Designing a minibinder against a MarR family regulator

The target's only tryptophan sits on a helix near the end of its chain, in a site that mixes greasy side chains with arginines. The protein is a DNA-binding MarR family transcriptional regulator from Actinomycetes, and the binder has 81 residues. All structures and outcomes here are a model's informed guesses, not measurements.

Target sequence: MPSRRTNARTVAPPVTDELVDSVLAASRALVALSARSIATAPEVTLPQFRMLVVLDSGARNLSALAEALDVAPSTAMRMVDRLVDAGLVERRVQPEDRRQTLLRLTTRGHRTVQKVTGYRRRELATVLAQVDPAQREAVGQALTAFAHAAETVWGSVATDETVATLP

Starting binder: SALAAVVMFLLLSGSAGAFLNKKKLLKLVNEDGDDDEELEEIVEDFLDEVNQNEDITPEEAAEAAERFAERVEEYRRRRRR

The two are predicted to dock like this:
Amino acid sequence: MPSRRTNARTVAPPVTDELVDSVLAASRALVALSARSIATAPEVTLPQFRMLVVLDSGARNLSALAEALDVAPSTAMRMVDRLVDAGLVERRVQPEDRRQTLLRLTTRGHRTVQKVTGYRRRELATVLAQVDPAQREAVGQALTAFAHAAETVWGSVATDETVATLP
Amino acid sequence: SALAAVVMFLLLSGSAGAFLNKKKLLKLVNEDGDDDEELEEIVEDFLDEVNQNEDITPEEAAEAAERFAERVEEYRRRRRR
Repeated sequence: MPSRRTNARTVAPPVTDELVDSVLAASRALVALSARSIATAPEVTLPQFRMLVVLDSGARNLSALAEALDVAPSTAMRMVDRLVDAGLVERRVQPEDRRQTLLRLTTRGHRTVQKVTGYRRRELATVLAQVDPAQREAVGQALTAFAHAAETVWGSVATDETVATLP
Repeated sequence: SALAAVVMFLLLSGSAGAFLNKKKLLKLVNEDGDDDEELEEIVEDFLDEVNQNEDITPEEAAEAAERFAERVEEYRRRRRR
């Protein structure tokens, strides 16, 4: 079983097809879970859910929201109107500066996000319960390492962490 | 395809600030790092389909992601000739 350790190349060993295939299988499961989770909130579409997630991190004006979602301002306005009509988003106009209309989640909007993310957490816990308890910490460490590597290679949404969201 | 799965994961992400946009998607698919109008068009067409359609379902987004991945792969094959 033990092979010659000194027969390795002088550079890092290549990534195997088996490892890549394992990651691809996991990614498909996570995508399927995410799609099912949005179905738990049938009152919102996928783009509406994405808008709620952005607003869950804080109130934003319309132009910042459109930029975060990479949509035209007219599209963002229509989406906001539908979410306001549904009671999930509210507009707050500053009394001293009426040009400053902020969009934020209502209590129902927050609950909608929590319903979807709560479903994801419960399903992930169910899946992780099937992992040998002795291996769970190693799985977590491996996933953390993968997330960091992915951010390095692909960048993160907040690649300029101080610039992205300051009003 | 693998690209389609990654793209769908990004679209469905619930993490704050994890948004799919033109810059991120071009960075993900552009092997050479060169700006290319055809690749930009492929990316823009996909983002328009999934971001501008206010009523898109996850199933429709997945179908769009698969078509996007196919166009990227076909573009790459032609480029390598």

Each step edits the binder and is compared with the parent sequence, the best design so far.

Is Q52N/P58V predicted to be favourable or unfavourable for binding? Favourable, and both edits are kept. On binder helix 3, the shorter N52 preserves the glutamine's contact with target V71 and hydrogen bond to T75, and also bonds to the backbone of A72. V58, on helix 4, only grazes target A35, much as the proline did. The added bond may explain the gain, though neither edit is tested alone.

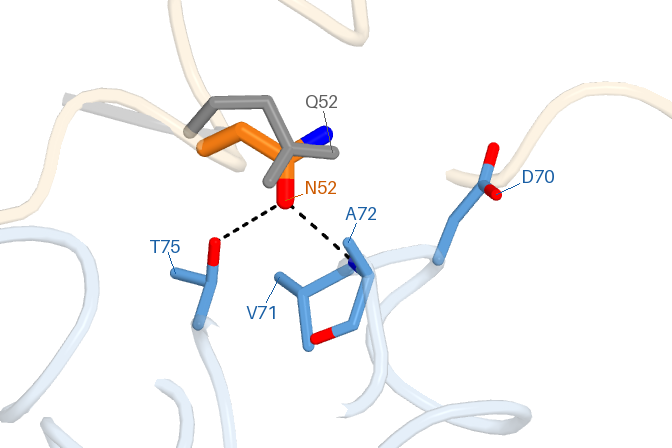
Q52N beside target D70, V71, A72 and T75, with the old side chain gray, the new one orange and target residues blue. Dashes in these pictures mark polar contacts in a single prediction; the text follows the consensus of the predictions, so the two can differ.

What would you expect S1Y/F19G to do to binding strength? Probably nothing, so the parent sequence stays. Binder position 1 makes no lasting contact either way. Loop residue F19 rests against target A68, which glycine only brushes, while binder N51 gains contact with target D70. The ring seems dispensable in this pairing.

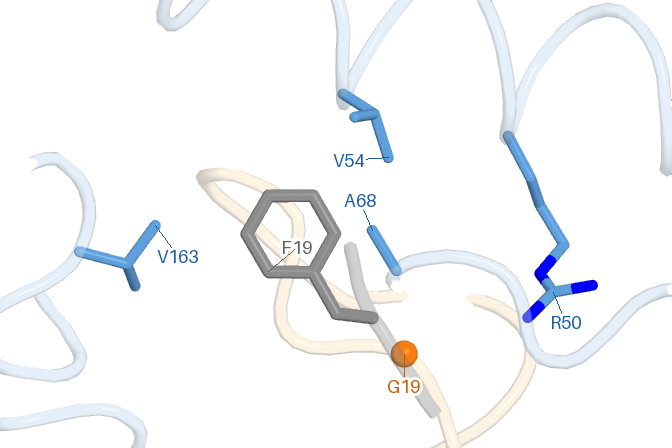
F19G with target R50, V54, A68 and V163.

In which direction does A18P/E54L push predicted binding? Downward, and the pair is dropped. In the binder's loops, P18 gives up alanine's faint contacts, and L54 lies against target R78 and R82 without glutamate's salt bridges. Binder K22, N51 and N52 also lose hydrogen bonds to target D70 and A72. Either edit could be responsible.

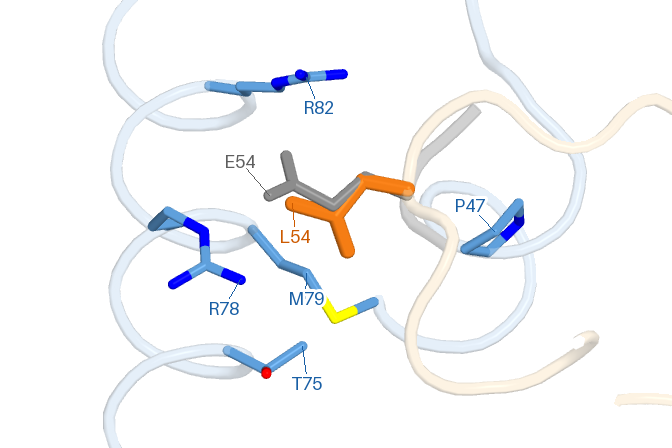
E54L with target P47, T75, R78, M79 and R82.

What verdict describes the expected binding consequence of L12W/G14L? None, and the parent sequence stands. On binder helix 1, L12 nestles among target S34, A35, I38 and L46, its backbone bonded to R120. With tryptophan the binder shifts, and the ring meets target L30, L33, S34, R120 and P167, while loop residue L14 engages target R50. The extra bulk appears merely to trade old contacts for new.

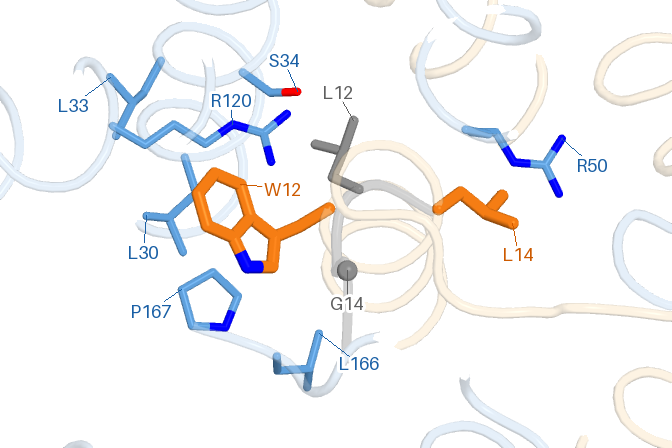
L12W/G14L near target L30, L33, S34, R50 and R120, with the old binder laid onto the new pose.

Does S15V/E54Q look favourable or unfavourable in the model? Unfavourable, so it is discarded. Binder loop position 15 loses its contact with target L166. Uncharged Q54 keeps the backbone hydrogen bond to target T45 but lets go of R78, M79 and R82. Binder N51 and N52 again lose bonds to the backbone of target D70 and A72, a loss that may matter in its own right.

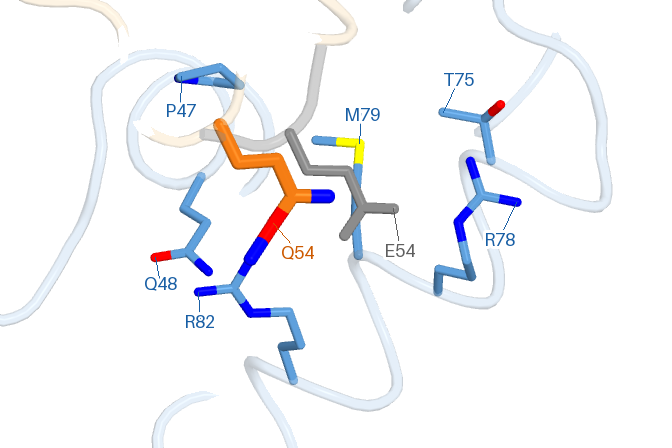
E54Q with target P47, Q48, T75, R78, M79 and R82.

What might A5Q/A62L do to the strength of binding? Probably strengthen it, and both edits join the parent sequence. On binder helix 1, A5 hardly reaches the target, whereas Q5 hydrogen-bonds to target S27 and leans on R28. On helix 4, L62 finds target V31, which alanine did not. Binder A2 leaves target L24, but the longer side chains, one polar and one greasy, seem to more than compensate.

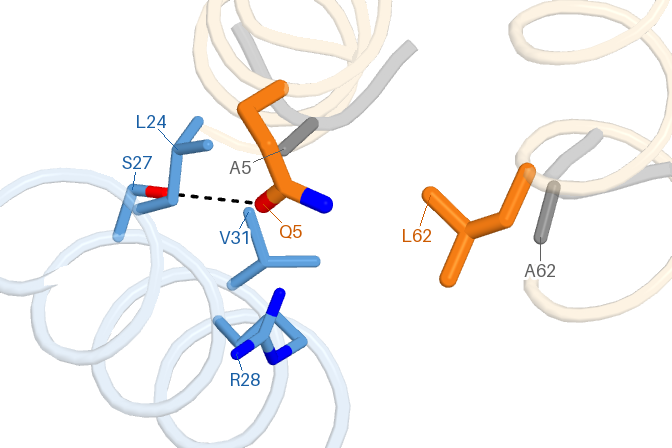
A5Q/A62L with target L24, S27, R28 and V31.

Which way does Q5T/I56Y move computed binding? Sharply downward, and neither edit is kept. Binder T5 still touches target S27 and R28 but loses the hydrogen bond, perhaps for lack of reach. Loop residue Y56 retains isoleucine's contact with target P47 and adds a backbone bond to L46, yet binder L62 leaves target V31. Both contacts gained through A5Q/A62L are thus weakened or gone, although the blame cannot be divided.

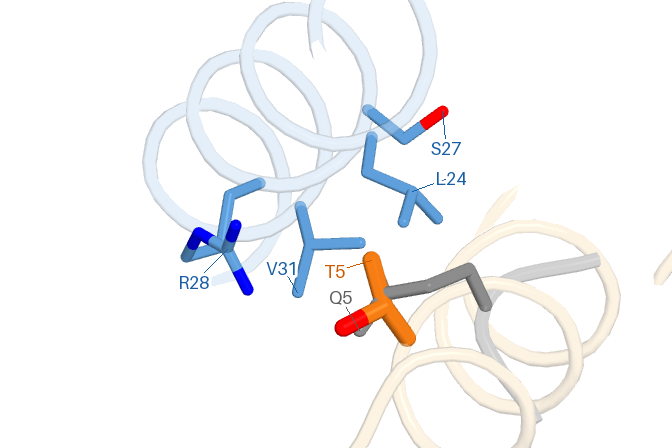
Q5T with target L24, S27, R28 and V31.

What is predicted for binding with K22F/V50N? Decline, so the parent sequence is unchanged. On binder helix 2, K22 bonds through its backbone to target D70, whereas F22 makes no persistent contact. N50, on helix 3, gains a backbone bond to target R50, evidently not enough. A lysine may suit the neighbourhood of an aspartate better than an aromatic ring does.

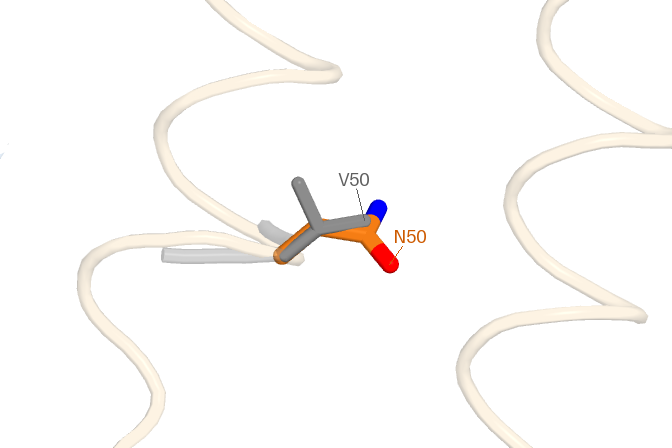
V50N, with no target residue close enough to be drawn.

Is V6A/V58D expected to be favourable or unfavourable? Strongly unfavourable, and it is rejected. In the parent sequence, binder V6 touches target W154 and binder V58 touches target A35. After the edits the model cannot place the binder reliably, so there are no new contacts to read. Shrinking one greasy side chain and putting a charge against a nonpolar surface are both plausible causes.

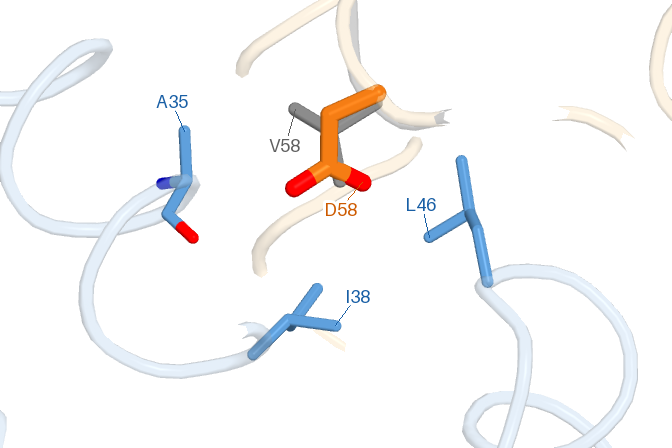
V58D with target A35, I38 and L46.

How would you expect M8L/F9M to affect binding strength? Probably not at all, and the parent sequence remains. Both positions on binder helix 1 still touch target V31, and M9 adds L30. Binder L11 gains a backbone bond to target R50, while binder L62 loses target V31. This hydrophobic patch seems to tolerate an exchange of greasy side chains.

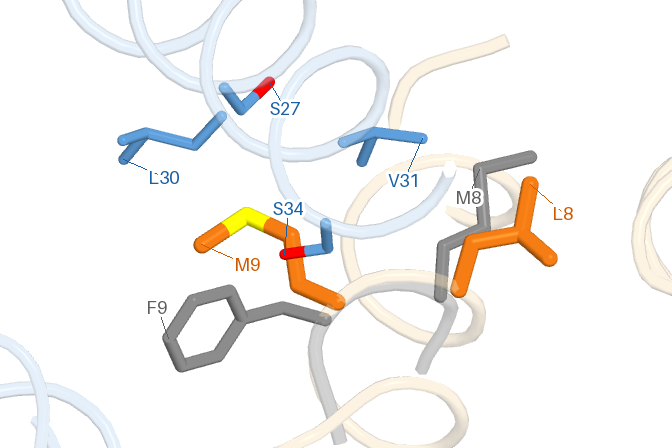
M8L/F9M with target S27, L30, V31 and S34.

In which direction does F9L push modelled binding? Upward, and this lone edit is carried forward. Binder F9 touches target V31, while L9 fits against both L30 and V31. Methionine also reached both without a gain, albeit alongside another edit, so touching L30 may not be the whole story. Leucine's compact, branched shape may simply fit better.

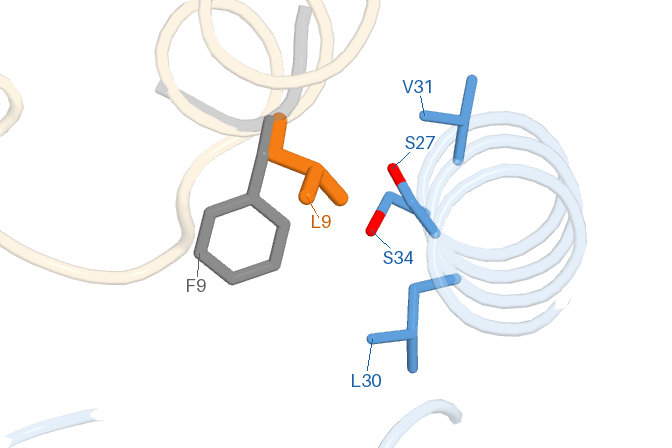
F9L with target S27, L30, V31 and S34.

What verdict sums up the predicted effect of A2L/V50E? Decline, and the pair is set aside. L2, on binder helix 1, settles against target L24, but binder E50 loses valine's backbone bond to target R50, and binder L62 leaves target V31. Both polar replacements for binder V50 appear in poorer designs, hinting at a preference for valine, though neither comes alone.

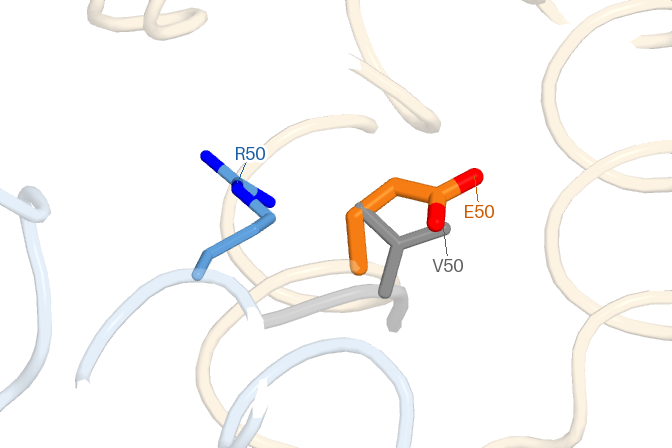
V50E with target R50.

Is L10F/E54A computed to be favourable or unfavourable? Neither; it looks neutral, and the parent sequence is retained. On binder helix 1, F10 adds target W154 to leucine's contact with V157. Binder A54 keeps the backbone bond to target T45 and contact with M79, but has no salt bridges to R78 and R82. Either the new ring offsets that loss, or those bridges matter less than the earlier steps suggest.

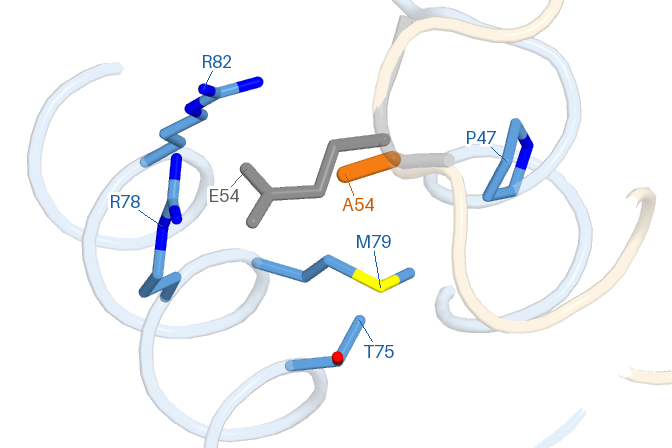
E54A with target P47, T75, R78, M79 and R82.

What do you expect A16F to do to binding? Probably weaken it greatly, so alanine stays. This binder loop residue lightly brushes target V53, V54 and A164, whereas phenylalanine lies against A158 instead. Binder L12 loses target A35, and binder L62 loses target V31. The ring may be too large for the spot, unsettling contacts elsewhere.

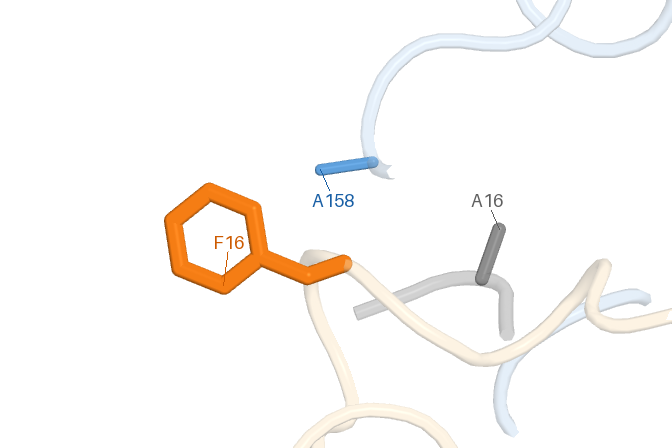
A16F with target A158, the old binder laid onto the new pose.

Where does L20P/N21T take predicted binding? Upward, and both edits enter the parent sequence. In this binder loop, P20 only skims target D70, and T21 touches D70 just as asparagine did. The contacts do not explain the gain; proline may stiffen the loop in a useful shape.

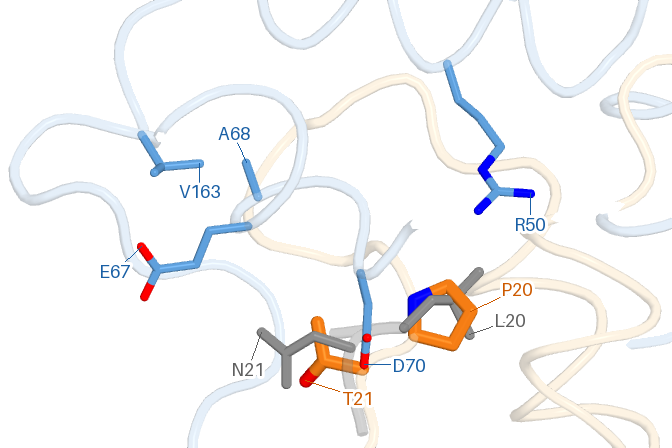
L20P/N21T with target R50, E67, A68, D70 and V163.

What does the model expect of binding with A16P? Decline, and the edit is not adopted. Proline adds target V53 to alanine's contact with V54, but binder L12, T21 and V50 lose their holds on target A35, D70 and R50, respectively. Like phenylalanine, it costs the contact at binder L12, suggesting that this position needs a small residue that leaves the backbone unconstrained.

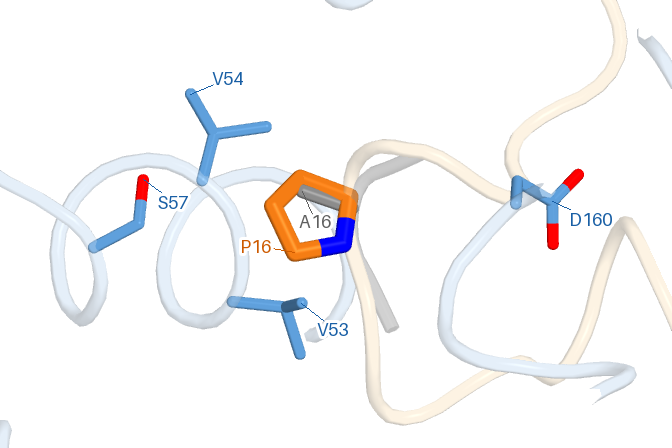
A16P with target V53, V54, S57 and D160.

The best design overall carries A5Q/F9L/L20P/N21T/Q52N/P58V/A62L. It is predicted to bind far better than the starting design, and its interface is modelled with confidence.

Final binder: SALAQVVMLLLLSGSAGAFPTKKKLLKLVNEDGDDDEELEEIVEDFLDEVNNNEDITVEEALEAAERFAERVEEYRRRRRR

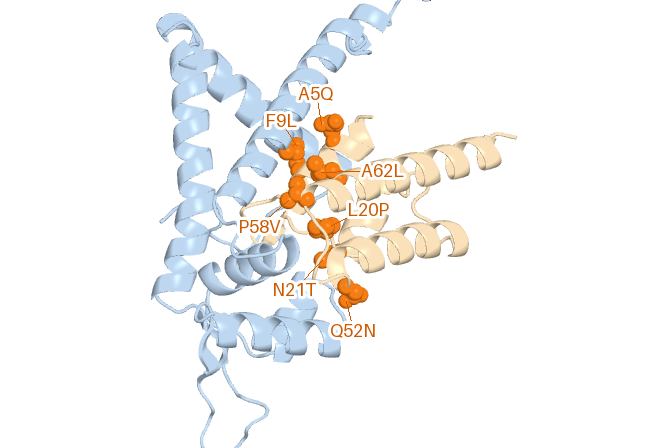
The whole final complex, with the target pale blue, the binder pale orange and side chains that differ from the start as orange spheres.

What does this target want from a binder? The predictions favor aliphatic side chains over its greasy helical surface: binder M8, L9 and L62 around target V31, binder L12 and V58 against target A35, I38 and L46, and binder V6 and L28 on target W154. At the polar edges, they favor binder Q5 reaching target S27, and binder N51 and N52 bonding to the target backbone at L69, D70 and A72. Binder E54 and D55 pair with the target's arginines, although E54 may be replaceable. In the binder loop near target V54 and D70, they favor a small A16, with P20 and T21 leading into K22.

The clearest things to avoid, by these predictions, are a bulky ring or proline at binder position 16. Evidence from paired edits also argues against shortening binder Q5 or V6, charging V58, making V50 polar, or placing aromatic rings at binder positions 22 and 56.